# A minibinder against a Clostridium PqqD family chaperone

A tyrosine stood out at this site, lying on a β-strand where it offered a partner both an aromatic ring and free backbone groups. It belonged to the target, a lasso peptide biosynthesis PqqD family chaperone from Clostridium.

Target sequence: MVSKLISLDSIVSQKEDVDVTELNKEKIMMDLDKGKYFMLNETGSAIWDTINEPKSVSEIIESIIKEYDIDRETCESTVLEYLEKLRHEEIVFIN

Starting binder, 67 residues: QLEFEVFITPRELEEFGISRRELRARIREMAARFERAGGSAEAYAFMLREFARYLRRRYRRRRRRRQ

Structure prediction before any mutation:
Amino acid sequence: MVSKLISLDSIVSQKEDVDVTELNKEKIMMDLDKGKYFMLNETGSAIWDTINEPKSVSEIIESIIKEYDIDRETCESTVLEYLEKLRHEEIVFIN
Amino acid sequence: QLEFEVFITPRELEEFGISRRELRARIREMAARFERAGGSAEAYAFMLREFARYLRRRYRRRRRRRQ
């Protein structure tokens, strides 16, 4: 049951057919395959938008740092934590 | 914080006789109305919960009427 940890070299892709509704810089993500939805705050929404095509975790982090005033260490931990939660729910895939 | 909420499961869709395509169309219509009105994500999530509750109540009522 132990999954491999996501690393900076991991390649991340979005699940197809997720219904996304953007409202005031946040998103409601609906996965009808599982009958679930969840909300992404502004940070999660930005992370999701960077994966519009498959990208490494390091590429995602660089995109966020470019746009936001956040130190690299905080950005890394935040991105990794978000991606782990999204992978657990099978909304992103590690390829 | 990232927390998932249950909407309508595939099993429930089958029991209700509602296709996935039909449900998606209704969800998209609701989303478009909230987007046009400038609604918040919290308000839309509340509406999703109320819609799910409505569908389940209809299904439960139909089952009782069959008895």
């Amino acid at each position: 049951m132990v999954s491999k940890l996501i690393s900076l070299d991991s390649i991340v892709s979005q699940k197809e057919d997720v219904d996304v509704t953007e409202l005031n810089k946040e998103k409601i993500m609906m996965d009808l395959d599982k009958g679930k939805y969840f909300m992404l705050n502004e940070t999660g929404s930005a992370i999701w938008d960077t994966i519009n095509e498959p990208k490494s975790v390091s590429e995602i982090i660089e995109s966020i740092i470019k746009e936001y005033d956040i130190d690299r260490e905080t950005c890394e931990s935040t991105v990794l934590e978000y991606l782990e939660k999204l992978r657990h729910e099978e909304i992103v895939f590690i390829n | 914080q990232l927390e998932f909420e249950v909407f309508i499961t595939p099993r429930e869709l089958e029991e209700f006789g509602i296709s996935r395509r039909e449900l998606r169309a209704r969800i998209r219509e609701m989303a478009a109305r909230f987007e046009r009105a400038g609604g918040s994500a919290e308000a839309y999530a509340f509406m999703l919960r109320e819609f799910a509750r409505y569908l389940r109540r209809r299904y439960r009522r139909r089952r009782r009427r069959r008895q």

The binder's strand paired with that tyrosine, Tyr37, while its helices covered the target's Leu23, Ile28 and Met30 and formed salt bridges with Asp19 and Asp33. Every structure and every effect on binding described here came from computational prediction, not from measurement.

1. On a quick pass, I27M with E35L seemed to hurt predicted binding, so the starting design remained the running best. In the binder's second helix, Met27 rested on the target's Met30 as isoleucine had, while Leu35 kept glutamate's contact with target Leu23 but lost Thr21. The binder's Leu48 also left Met30, though its Arg49 gained a hydrogen bond to Tyr37. Neither swap could be blamed alone.

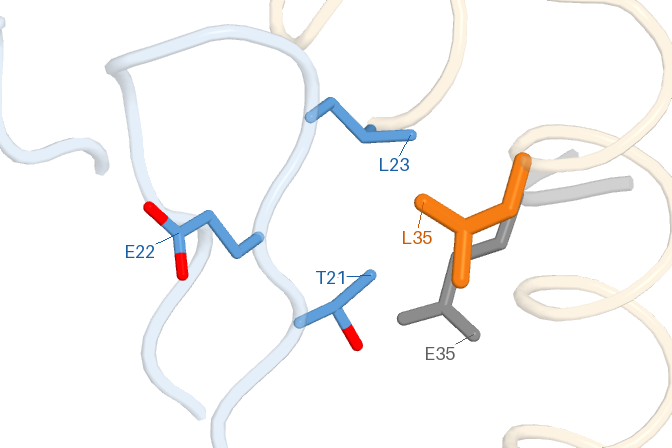
E35L beside target Thr21, Glu22 and Leu23, with the old side chain gray, the new one orange and target residues blue. Here and below, any dashes link polar atoms that lie close in one sampled model; the text goes by what most predictions agree on, which may be fewer bonds.

2. The Y44P variant, built from the running best, was predicted to be a far weaker binder and was dropped. Tyr44, in the binder's third helix, had lain against the target's Thr21, Leu23 and Ile28; the variant could not be placed with confidence. Proline removes both the aromatic ring and a backbone hydrogen-bond donor, and probably disturbed the helix.

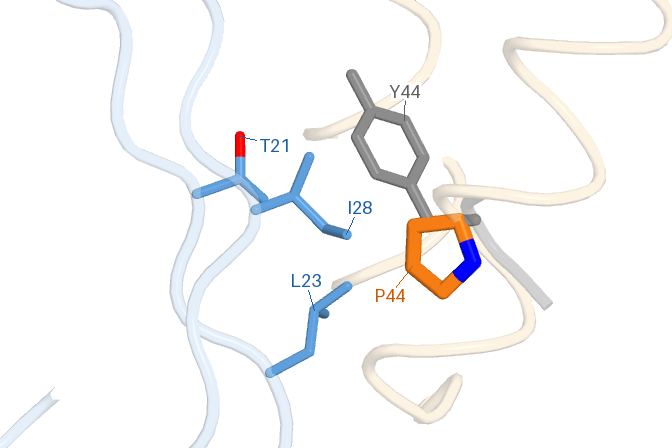
Y44P, laid onto the earlier design's pose, with target Thr21, Leu23 and Ile28.

3. When the binder took on Q1G and A45F, its predicted engagement was enhanced, making a new running best. Ala45, in the third helix, had only grazed the target's Ile28 and Tyr37. Phenylalanine packed against both and against Phe38, and binder residues 45 and 49 gained backbone hydrogen bonds to Tyr37, although Glu5 lost a hydrogen bond there. The binder's first residue remained peripheral. Better filling of a hydrophobic patch was a plausible cause, but the swaps were not tested separately.

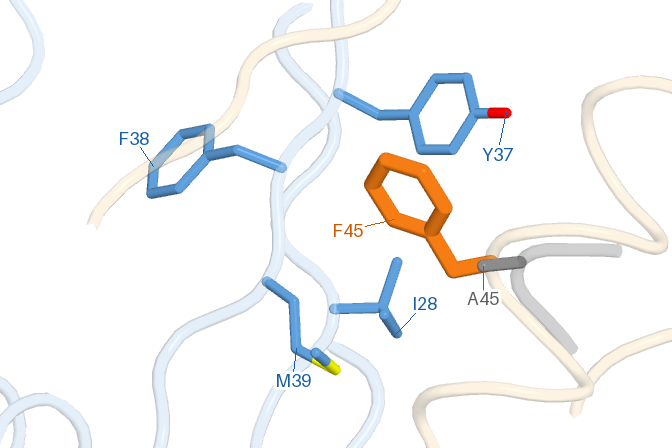
A45F with target Ile28, Tyr37, Phe38 and Met39.

4. A first look at I27F suggested a large loss of predicted binding, and isoleucine stayed. The ring kept the contact with the target's Met30 and added Leu32, so lost contacts were not the explanation. It may have been too bulky for the space beneath the second helix.

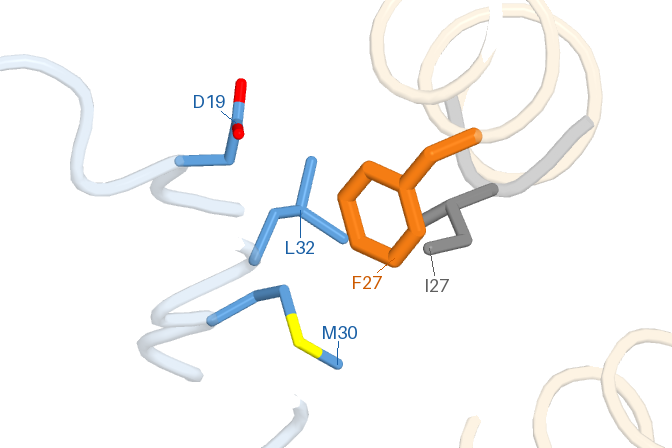
I27F with target Asp19, Met30 and Leu32.

5. The variant carrying F34Y and A41V was modelled as much weaker than the running best and was set aside. Binder residue 34, in the second helix, only brushed the target's Leu23 in either form. In the third helix, Val41 kept target Ile28 but traded Met39 for Leu23, and the binder's Phe45 lost its hydrogen bond to Tyr37. The branched valine may have shifted a closely seated helix, though its effect was not isolated.

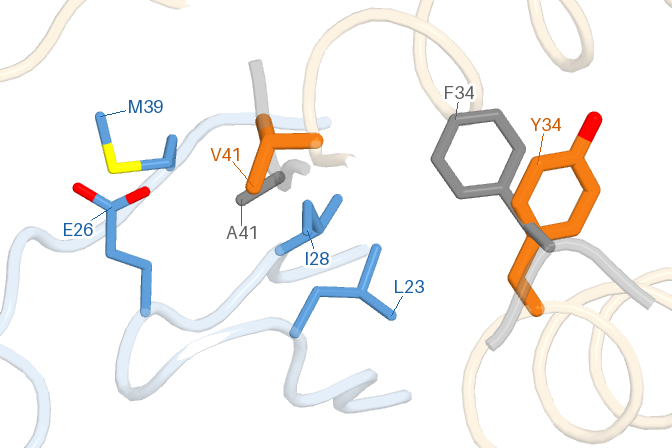
A41V and F34Y with target Leu23, Glu26, Ile28 and Met39.

6. With F4Y, the binder's engagement was expected to be impaired, and the swap was not kept. This strand residue still touched the target's Phe38 but exchanged Glu89 for Lys36, while the binder's Leu2 moved from target Leu86 to Glu89. Accommodating the extra hydroxyl may have drawn that leucine out of its hydrophobic seat.

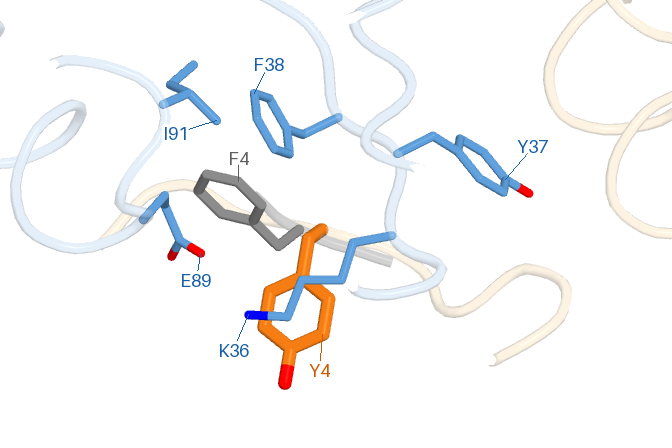
F4Y with target Lys36, Tyr37, Phe38, Glu89 and Ile91.

7. On a quick pass, Y44F seemed to hurt computed binding badly, so tyrosine remained. Without its hydroxyl, the ring held the target's Leu23 and Ile28 but lost Thr21. The binder's Arg20 also stopped packing against target Asp33, and its Leu48 against Met30. These scattered losses suggested a broader shift in this particular design, without proving a need for the hydroxyl.

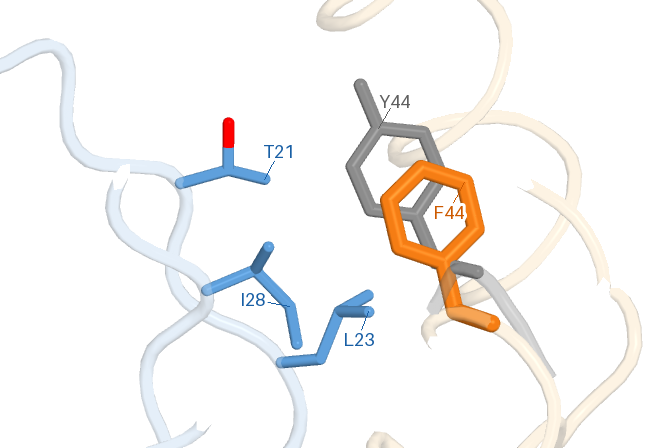
Y44F with target Thr21, Leu23 and Ile28.

8. Built from the running best, the E42R variant was the stronger predicted binder and replaced it. Glu42, in the binder's third helix, had hardly reached the target's Met39, whereas arginine lay against it, probably helped by its longer aliphatic stem. The binder's N-terminal segment also engaged more fully: Gly1 hydrogen-bonded to target Tyr82, Leu2 reached target Leu40, and Glu3 paired backbones with Met39. These gains apparently outweighed lost packing on the target's Asp33 and Phe38.

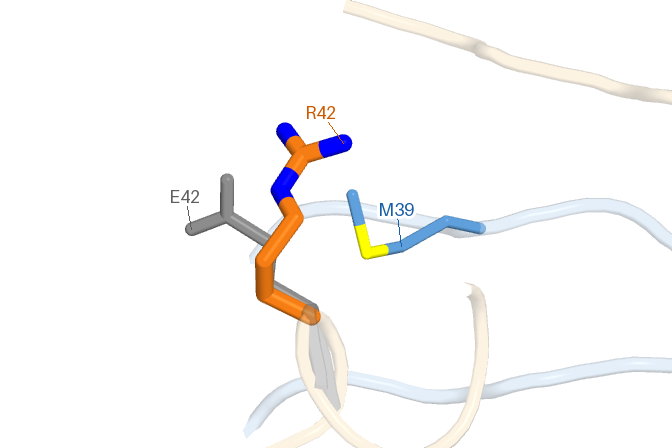
E42R with target Met39.

9. When the binder took on L48I, its modelled engagement was preserved, leaving the running best unchanged. Both isomers reached from the third helix to the target's Met30 and Tyr37, and the binder's Phe7 picked up target Leu32. The patch seemed to accept either branching pattern.

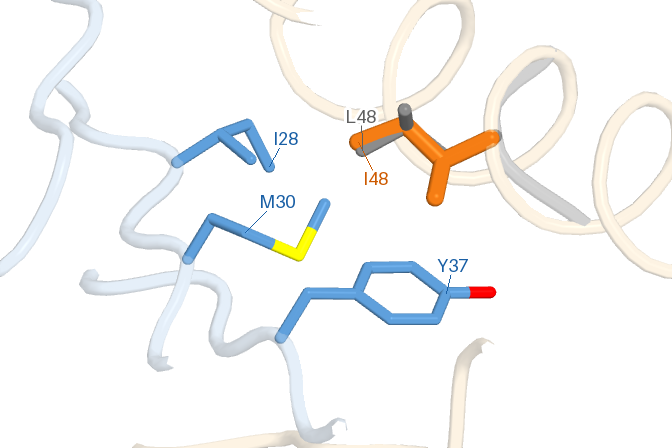
L48I with target Ile28, Met30 and Tyr37.

10. A brief assessment of L2R pointed to weaker predicted binding, and leucine was retained. The binder's Leu2 had nestled between the target's strand residues Phe38 and Leu40 and its helical Tyr82, Lys85 and Leu86. Arginine found no lasting contact, and the neighbouring Gly1, Glu3 and Glu5 of the binder each lost an interaction. A charge in this largely nonpolar pocket probably loosened the strand.

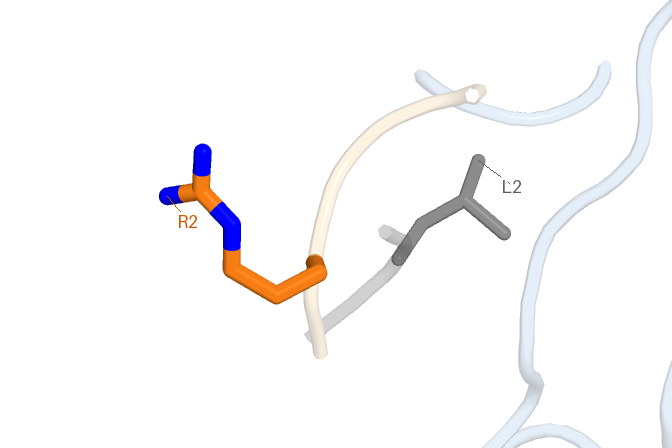
L2R, with the earlier binder laid onto the variant's pose.

11. The R20K variant was computed to be neither stronger nor weaker than the running best and was not adopted. From the second helix, lysine reproduced arginine's packing on the target's Leu32 and its salt bridge with Asp33. A long, positively charged side chain appeared sufficient.

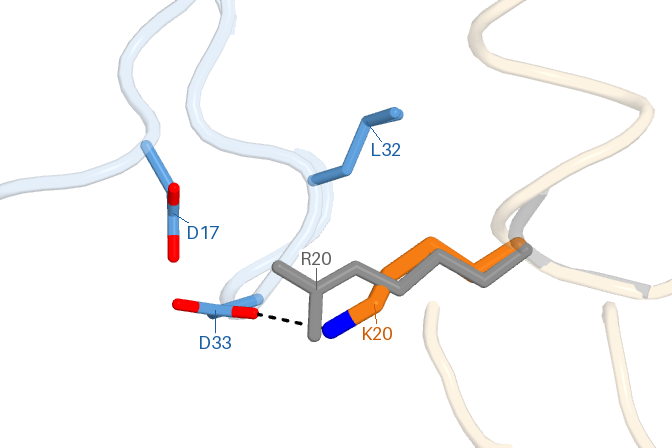
R20K with target Asp17, Leu32 and Asp33.

12. With F4A, engagement was predicted to be enhanced, and this variant became the running best. The binder's Phe4 had been touching the target's Lys36, Phe38 and Glu89; alanine kept only Phe38. However, the binder's Gly1 gained a backbone pairing with target Asn41, and its Pro10 met target Lys34. A smaller side chain may have let the strand settle more comfortably, consistent with the setback from the larger tyrosine.

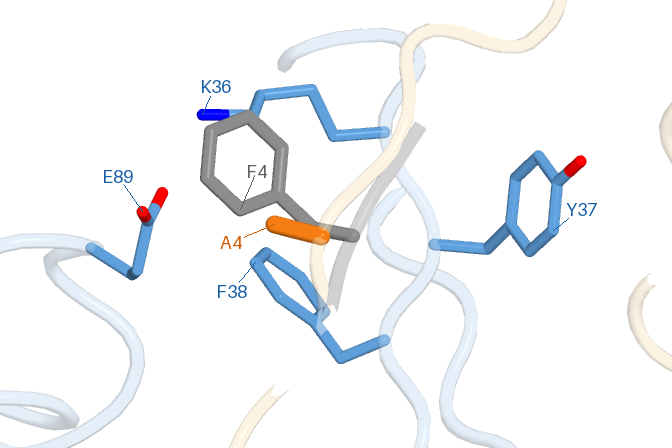
F4A with target Lys36, Tyr37, Phe38 and Glu89.

13. A fresh pass on I27F, now in the updated running best, seemed to hurt predicted binding, though less severely than in step 4. The ring again touched the target's Met30, this time also reaching the charged Asp19. Both attempts suggested that an aromatic ring fitted here less well than isoleucine, which was kept.

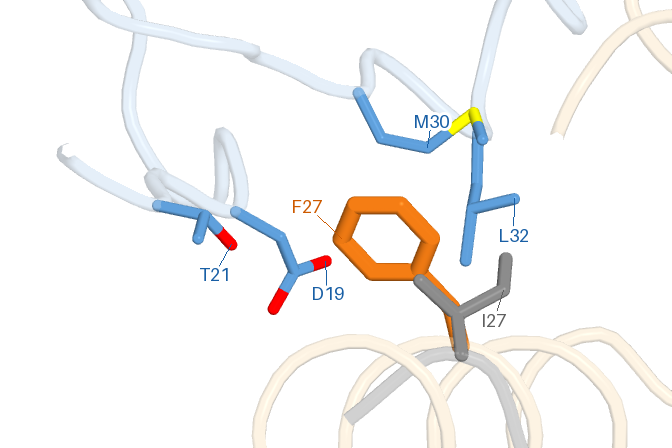
I27F with target Asp19, Thr21, Met30 and Leu32.

14. The variant combining F7Y and R20G was a far weaker binder in the prediction and was discarded. In the binder's loop, Tyr7 retained phenylalanine's packing on the target's Met30 and Tyr37 and its backbone bond with Gly35. Glycine at position 20 gave up the salt bridge to target Asp33 and most contact with Leu32, and the binder's Pro10, Leu23 and Arg24 lost contacts too. Removing the charge and loosening the helix was the likelier cause, but a cost from Tyr7 could not be excluded.

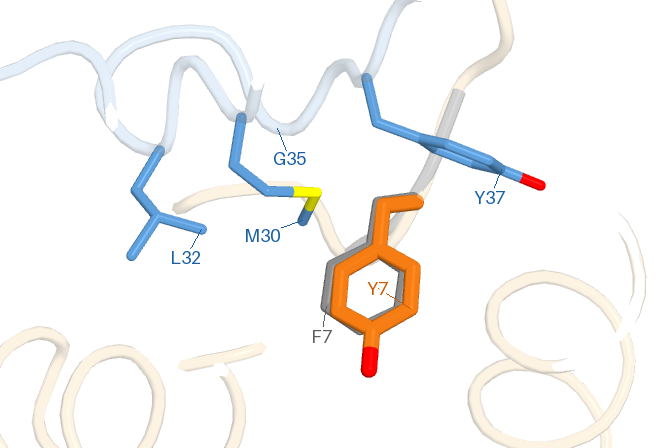
F7Y with target Met30, Leu32, Gly35 and Tyr37.

15. When the binder took on S40T, engagement was expected to be preserved, and the running best stood. Serine in this loop had skimmed the target's Leu23, and threonine skimmed Leu23 and Asn24. The added methyl group presumably lay too far out to matter.

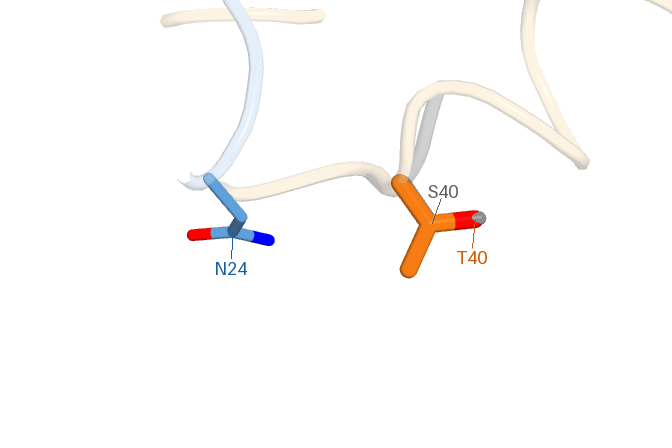
S40T with target Asn24.

16. On another pass, Y44F seemed neutral for predicted binding, and tyrosine stayed. By now the binder's Tyr44 packed only against the target's Leu23 and Ile28. Phenylalanine kept both and added Thr21, while the binder's own Leu23 and Arg24 lost contacts with target Leu32 and Asp17, respectively. The contrast with step 7 suggested that the hydroxyl's value depended on the surrounding design.

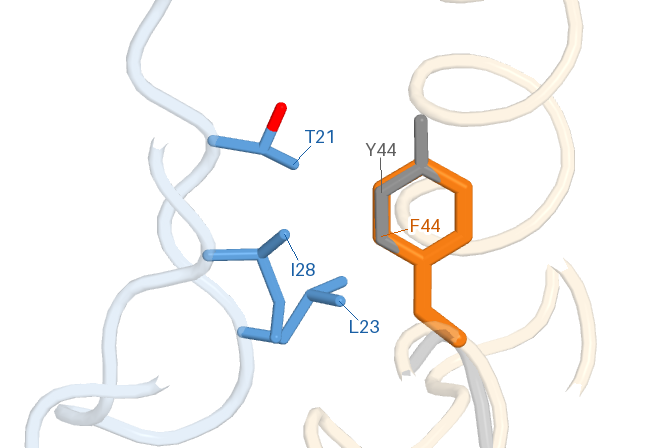
Y44F with target Thr21, Leu23 and Ile28.

The overall best came from step 12 and carried Q1G, F4A, E42R and A45F. It was predicted to bind far better than the start, with a confidently modelled interface.

Final binder: GLEAEVFITPRELEEFGISRRELRARIREMAARFERAGGSARAYFFMLREFARYLRRRYRRRRRRRQ

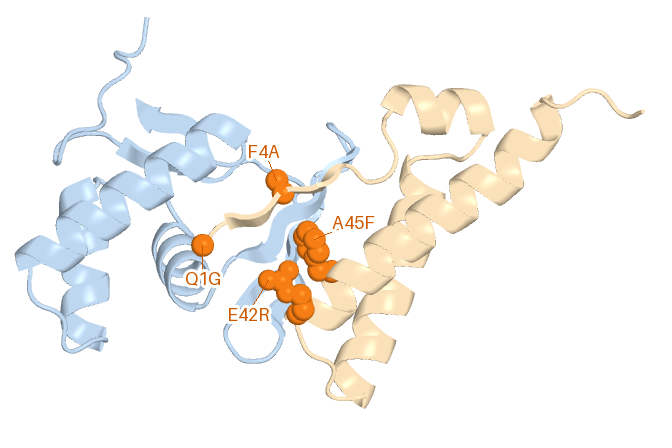
The final complex, with the target pale blue, the binder pale orange and side chains that differ from the start as orange spheres.

The predictions favored a binder whose backbone ran along the target's Gly35, Tyr37, Met39 and Asn41, with leucine at position 2 filling the pocket beside target Phe38 and a small residue at position 4. The target's hydrophobic face, spanning Leu23, Ile28, Met30, Tyr37 and Met39, was best covered by aromatic rings at binder positions 7, 44 and 45, isoleucine at 27, alanine at 41, arginine at 42, and leucine or isoleucine at 48. At the rim, arginine or lysine at 20 met target Asp33, while the binder's Arg24 and Arg28, never varied, met Asp19. The predictions disfavored arginine at 2, tyrosine at 4, phenylalanine at 27 and proline at 44. Glycine at 20 and valine at 41 also looked worth avoiding, though that evidence, like the case for phenylalanine at 45, came only from paired swaps.